Side-chain swaps in a nanobody against a DnaA C-terminal domain protein

The starting design was a 119-residue nanobody set against a helical face of a chromosomal replication initiator DnaA C-terminal domain-containing protein from the Parcubacteria group. All structures and binding outcomes here were computed, and none was measured.

Target: MKRSLTPREVITTVASYFDISIEDVLGKSREKKLAFPRQIIMFLLREELKLSYPNIGDELGGRDHTTAMHAHTKIATNIDNDLKLKQDLEMIKQRLYANSV

Starting nanobody: QVQLVESGGGLVQAGGTLKLSCAASGSISGLLAMAWYRQAPGKQRELVASIFSDGSINYADSVKGRFTISKDNAENTLYLRMNSLKPEDTAVYYCKATLIRDDEPQDYWGQGTQVTVSS

Here is the predicted structure of the unmutated complex.
């Protein structure tokens, strides 16, 4: 049986994949090295866990729900033509589901 | 209710240039993104270029350096300037806008404009 992922597991896995701290991910810095991982987290929280946009914002340091909509839209659109993004997402999903049989 | 109308397509020789326009009418409040897609006969629709509300831009690898996406916010018009056109660029080109409606992102599509590049 597939086990349920938690938002913390997604955040931790993505932060580890990009070699950034959870504190930085949840913080307010607008640095580009943090923006892309946050967008990936918000996308995965929507796609894999089906969280509402307000709840996604709450999980990402209390961000507004429109921030989550923007992030999801950007990743969902760019998957259509970005091989590296597809590869990153596949690798992250493999880590998220590593304990699944 | 938003409507998207593409224009600027046509027949052009390889190496040529075209500029596509996508005029948006109606309310575009809540705009998250606009994009150009294309679909060649017998192929799946593919993303060509996108521009997001934060100003960031993405291009498909096959068009990088040849195509330029831009948006005129005052006119609510999306553009695609296509240089160095190749026969492989032959397709129907579609404009897409993603807007927040009823607290959800929703996609709106134009009818498409034909681009034909002869060798």

Numbering runs sequentially along each chain and follows no antibody scheme. In the nanobody's CDR2, Phe52 lay against the target's Lys74, Thr77 and Asn78. Around it, Asp54 formed a salt bridge with Lys74, and hydrogen bonds ran from Ser53 to His70, Ser56 to Lys74, and Asn58 to Asn78 and Asn81. Leu32 of CDR1 covered the target's His70 and Thr73, while framework Leu47 met Thr77 and, with Ala60, Asn81. From CDR3, Thr98 rested on the target's Thr73, Ile100 on Met69, and Pro105 on Tyr53 and Met69, and Glu104 paired with Arg46. Each candidate was made from the best design so far, the template.

The first candidate, L31E with L32R, was predicted to perform far worse against the target than the template. In CDR1, Leu31 had only grazed the target's His70, whereas Leu32 had sat on His70 and Thr73. The variant had no reliable pose, so its contacts were unknown. Putting a charge in place of a packed leucine seemed the likelier problem, but the swaps were not separated.

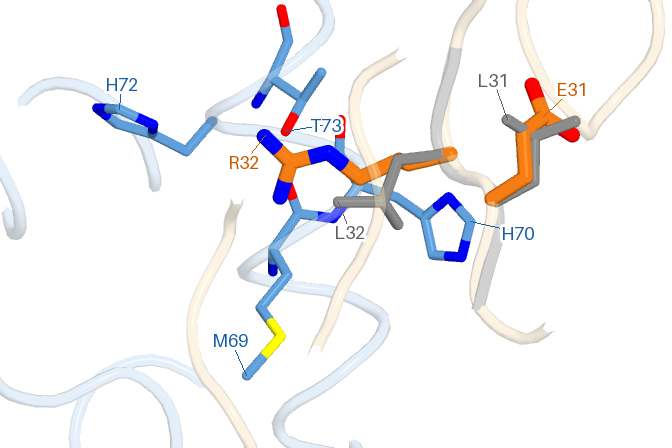
L32R and L31E laid onto the earlier pose, with old side chains gray, new ones orange, and target Met69, His70, His72 and Thr73 blue. Dashes in these pictures mark polar contacts in a single prediction; some don't hold up in repeat predictions, and the text doesn't count them.

For S53N with P105Y, the computed effect on binding was strongly unfavorable. The nanobody's Ser53 had hydrogen-bonded to the target's His70, and its Pro105 had lain against Tyr53 and Met69. The candidate could not be placed with confidence. Both swaps added bulk at existing contacts, so either might have crowded the interface.

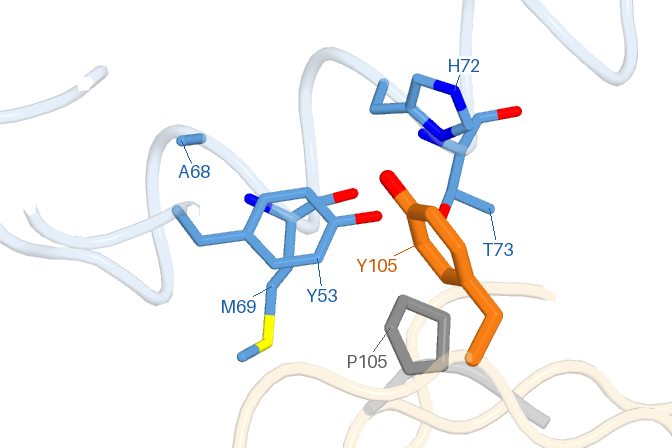
P105Y laid onto the earlier pose, near target Tyr53, Met69 and His72.

What F52V with P105L did to predicted binding was reduce it. Valine kept CDR2 position 52 hydrophobic but offered much less surface than the ring that had spanned the target's Lys74, Thr77 and Asn78. Leucine removed proline's backbone restraint where CDR3 met Tyr53 and Met69. No dependable pose emerged to show which loss mattered.

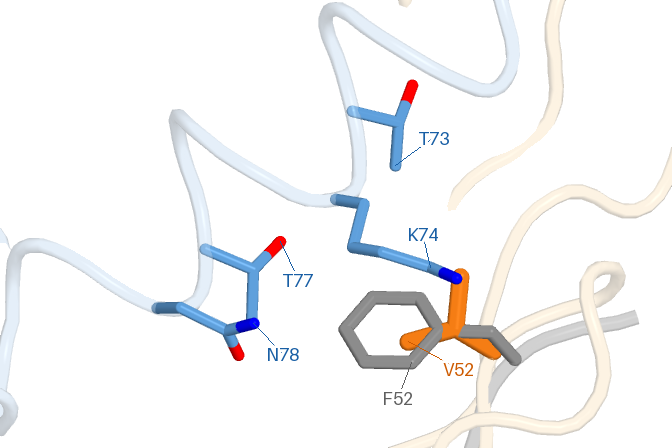
F52V laid onto the earlier pose, beside target Thr73, Lys74, Thr77 and Asn78.

Next to the template, S53N alone was expected to bind far worse. This swap was therefore enough to unsettle the modelled complex without any change in CDR3. Asparagine can hydrogen-bond too, but its larger amide may not have fitted where the small serine hydroxyl met the target's His70.

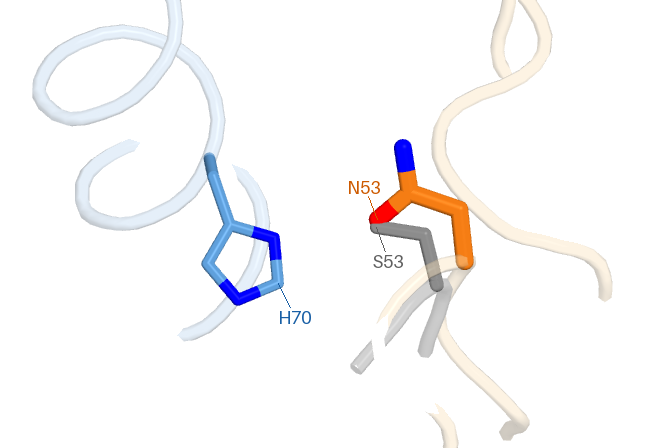
S53N beside target His70.

Against the target, L31F was predicted to perform better, and it became the template. Leu31 had just brushed the target's His70, the phenylalanine made no steady contact, and the nanobody's Ala60 lost its packing against Asn81. The contacts did not explain the gain, although the ring might have helped shape CDR1.

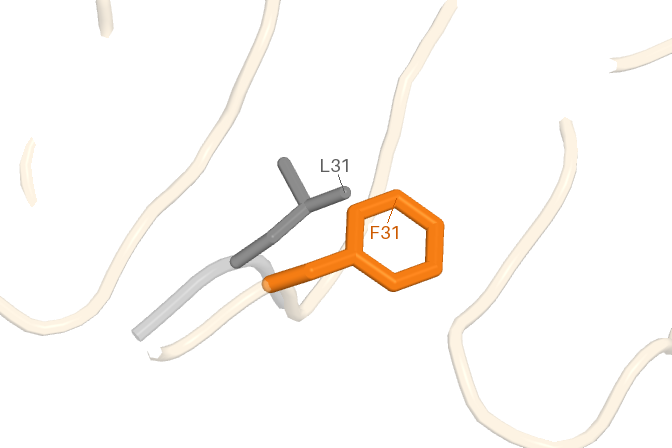
L31F, with no target residue close enough to be drawn.

The modelled effect of I28L with D103N was favorable for binding, and both swaps were carried forward. CDR1 position 28 had no lasting target contact with either side chain. In CDR3, Asp103 had skimmed the target's His65 and Met69, and Asn103 skimmed only Met69. Altered loop packing or the removal of a charge could have helped, but neither swap could be credited alone.

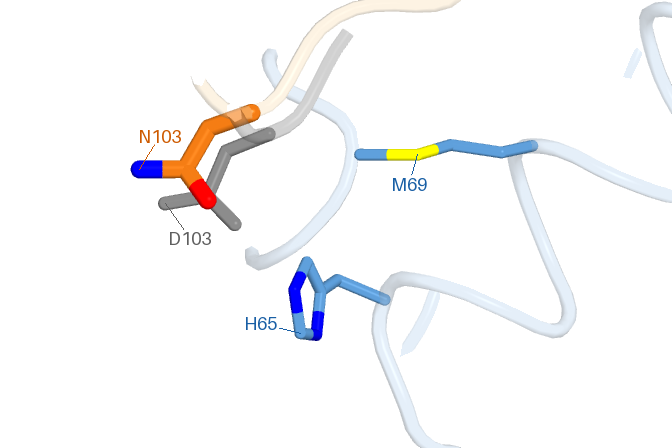
D103N near target His65 and Met69.

What L32N with S50G did to computed binding was cut it sharply, leaving no trustworthy pose. The nanobody's Leu32 had covered the target's His70 and Thr73, and Ser50, at the start of CDR2, had hydrogen-bonded to Asn78. A polar amide may have been a poor substitute for leucine's packing surface, and glycine may have loosened the backbone leading to Phe52.

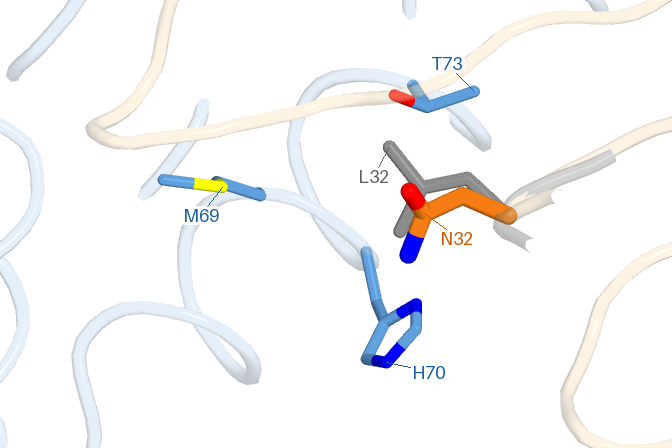
L32N laid onto the earlier pose, beside target Met69, His70 and Thr73.

Compared with the template, the candidate carrying A33S and F52Y was predicted to bind much more weakly. Ala33 of CDR1 had lightly touched the target's Thr73, and Phe52 had lain across Lys74, Thr77 and Asn78. Each swap added a hydroxyl, which is costly to bury without a partner, but with no settled pose that explanation remained a guess.

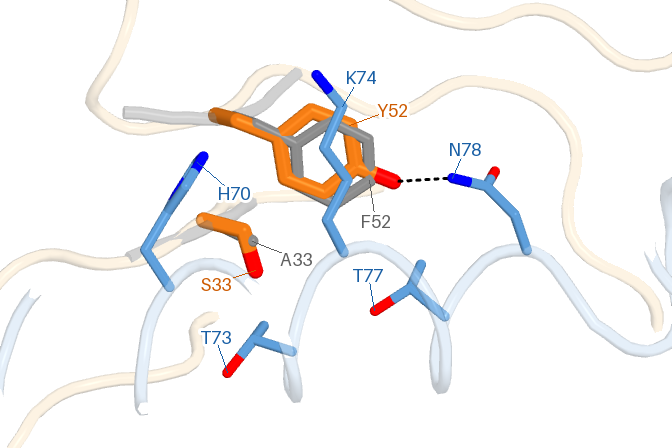
F52Y and A33S with target His70, Thr73, Lys74, Thr77 and Asn78.

On its own, F52L performed far worse than the template in the predictions, and could not be placed reliably. This isolated the loss of the ring facing the target's Lys74, Thr77 and Asn78. Since leucine is also hydrophobic, the site probably depended on phenylalanine's broad, flat shape, a reading consistent with the earlier valine candidate.

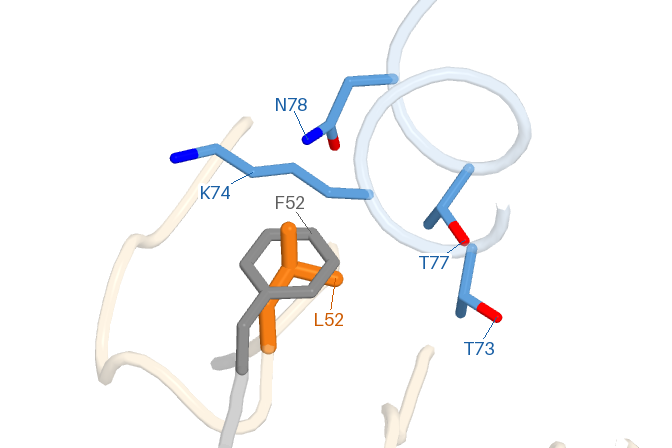
F52L beside target Thr73, Lys74, Thr77 and Asn78.

For L32Y with Y59H, the predicted effect was heavily unfavorable, with no convincing pose. Tyr59 of CDR2 had made only glancing contact with the target's Asn81, so suspicion fell on the larger ring replacing Leu32 over His70 and Thr73. Arginine, asparagine and tyrosine at position 32 had each accompanied a large loss, though always alongside another swap.

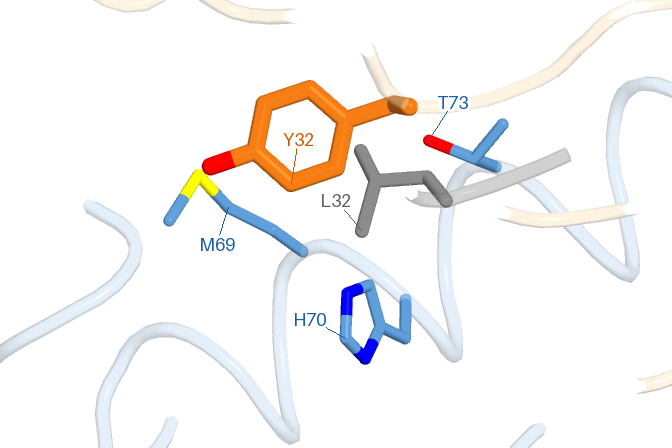
L32Y beside target Met69, His70 and Thr73.

What S50A with T98V did to modelled binding was improve it, and the pair entered the template. In CDR2, Ala50 gave up serine's hydrogen bond to the target's Asn78 and only brushed Thr77. In CDR3, Val98 rested on Thr73 as threonine had. Both swaps removed a hydroxyl with little change in shape, perhaps lowering the cost of shedding water, though their contributions were not separated. The hydrogen bond from Ser50 was evidently dispensable.

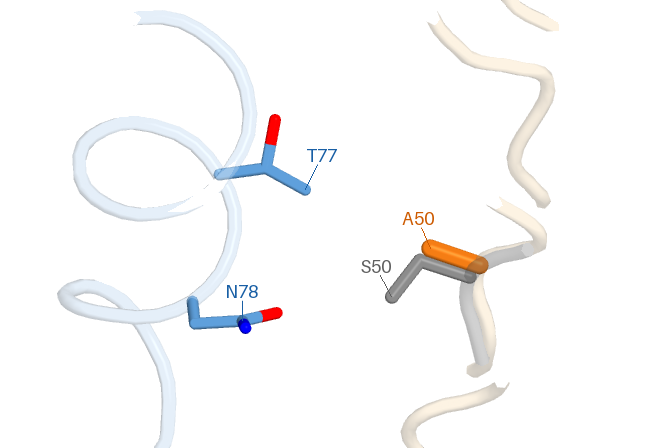
S50A near target Thr77 and Asn78.

Next to this template, N103D with P105I was expected to bind about equally well, and it was not kept. Both CDR3 positions retained their contacts, with Asp103 grazing the target's His65 and Met69 and Ile105 lying against Tyr53 and Met69. A hydrogen bond that the template's Asp54 made to the target's His70 disappeared, at no apparent net cost.

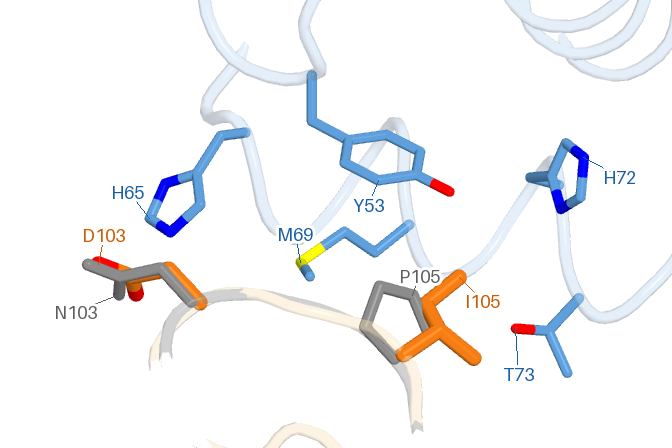
P105I and N103D with target Tyr53, His65 and Met69.

Against the target, E104P was predicted to perform far worse than the template. It removed the CDR3 carboxylate that had paired with the target's Arg46, and no reliable pose remained. The lost salt bridge was a natural explanation, but proline also restricts the backbone and, directly before Pro105, could have reshaped the loop.

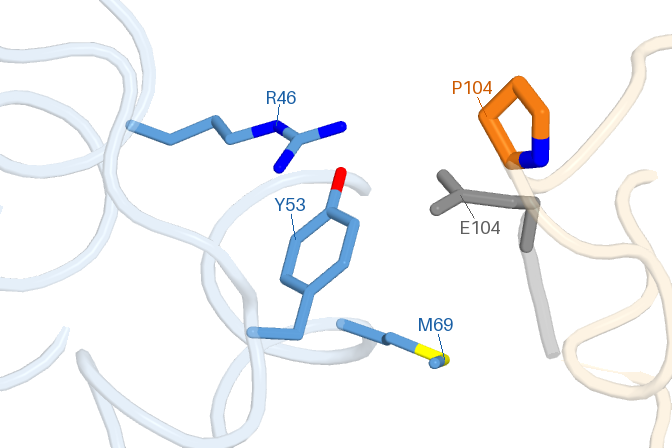
E104P laid onto the earlier pose, near target Arg46, Tyr53 and Met69.

The computed effect of S53A with N103D was neutral, so the template stood. Ala53 kept only a light touch on the target's His70, and the hydrogen bonds to that histidine from nanobody positions 53 and 54 were lost. Asp103 still skimmed His65 and Met69. Set beside S53N, this suggested that small size mattered more at position 53 than hydrogen bonding.

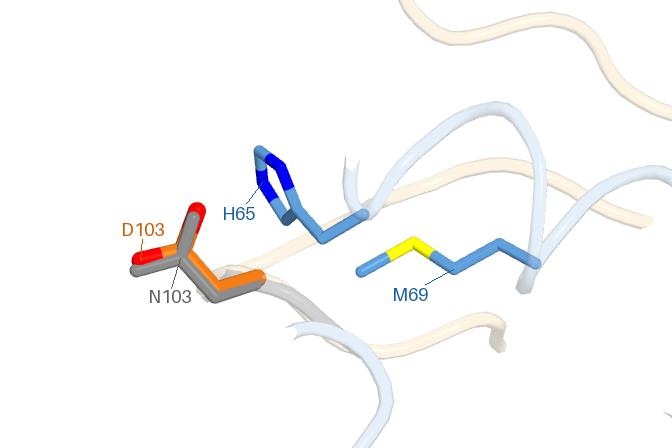
N103D near target His65 and Met69.

What I57L with N103D did to predicted binding was essentially nothing, and neither swap was retained. CDR2 position 57 made no steady target contact before or after, and position 103 stayed at the fringe of the target's His65 and Met69. Framework Leu47 gained packing against the target's Asp80 without a visible benefit.

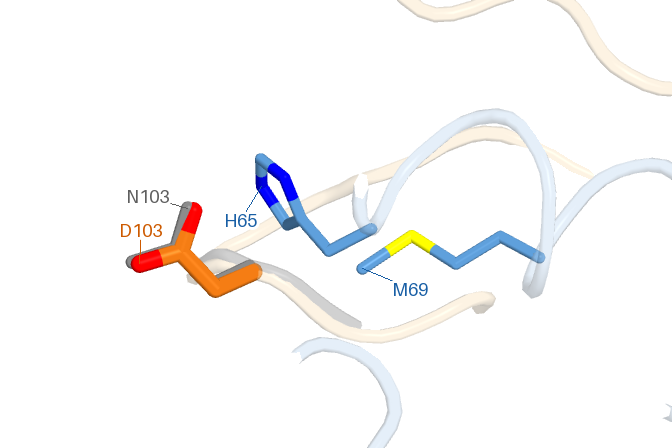
N103D alongside target His65 and Met69.

Relative to the template, V98N with N103D was modelled as binding worse. Asn98 kept the packing against the target's Thr73 and even added a hydrogen bond to it, while position 103 kept its faint contacts. The nanobody's Asp54, however, lost both its hydrogen bond and its packing with His70. Since N103D had appeared in neutral candidates, Asn98 was the likelier cause, its new bond perhaps failing to repay the burial of an amide.

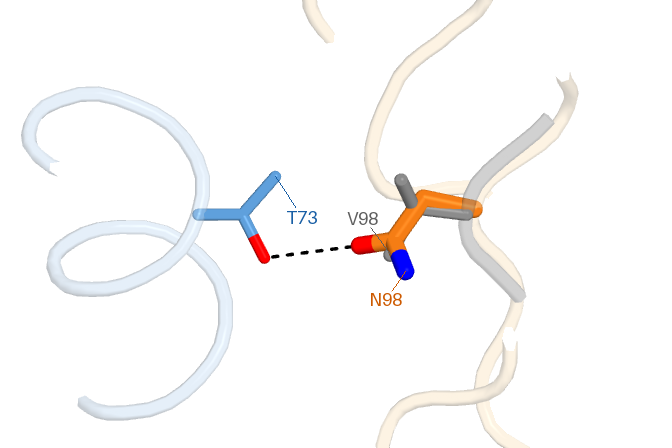
V98N beside target Thr73.

P105I alone was predicted to perform worse against the target than the template. Isoleucine still met the target's Tyr53 and Met69, but the nanobody's Asp54 again lost its hydrogen bond and packing with His70. Proline's rigidity may have helped seat the nanobody, though any such advantage depended on context, because the same swap had been neutral with N103D. The local contacts did not explain that difference.

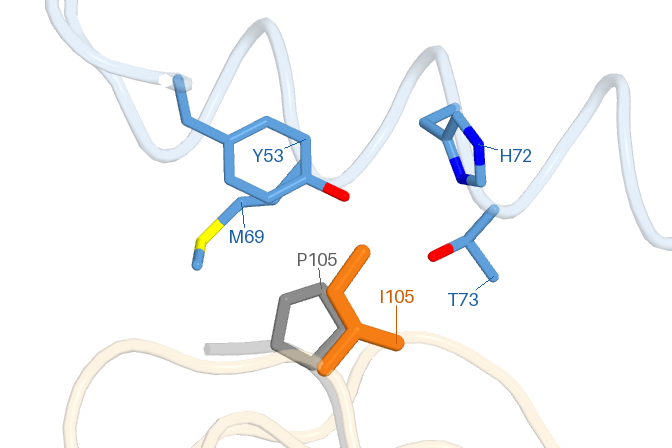
P105I with target Tyr53, Met69, His72 and Thr73.

The best design overall was the template carrying I28L, L31F, S50A, T98V and D103N. It was predicted to bind far better than the start, with moderate confidence in its modelled interface.

Final nanobody: QVQLVESGGGLVQAGGTLKLSCAASGSLSGFLAMAWYRQAPGKQRELVAAIFSDGSINYADSVKGRFTISKDNAENTLYLRMNSLKPEDTAVYYCKAVLIRDNEPQDYWGQGTQVTVSS

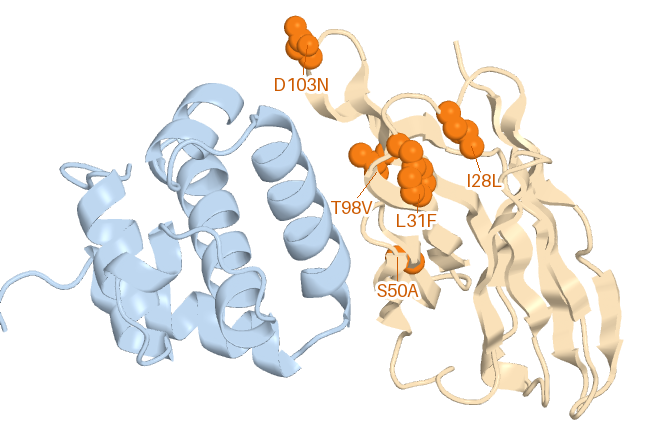
The whole final complex, with the target pale blue, the nanobody pale orange, and side chains that differ from the start as orange spheres.

The predictions favored a binder that fitted closely along the target's helical surface from Met69 to Asn81. The clearest preferences were in CDR2, for phenylalanine at position 52 against the target's Lys74, Thr77 and Asn78, and for a small residue, serine or alanine, at 53 beside His70. Evidence from paired swaps pointed to leucine at 32 over Met69, His70 and Thr73, and to compact nonpolar residues at 50 and 98. In CDR3, glutamate at 104 facing the target's Arg46 and proline at 105 against Tyr53 and Met69 were the safest choices. The nanobody's Asp54, Ser56 and Asn58 supplied polar contacts to His70, Lys74, Asn78 and Asn81, and its Leu47 and Ile100 added packing, although none of these was varied.

The predictions argued against an aliphatic residue at binder position 52, extra bulk at 53 and proline at 104, and, less directly, against charged, polar or larger side chains at 32, tyrosine at 52 and an amide at 98. An added hydrogen bond was no guarantee of better predicted binding. The computed gains came from swaps at the edge of the interface or outside it, and from trimming hydroxyls within it, while the main contacts stayed in place.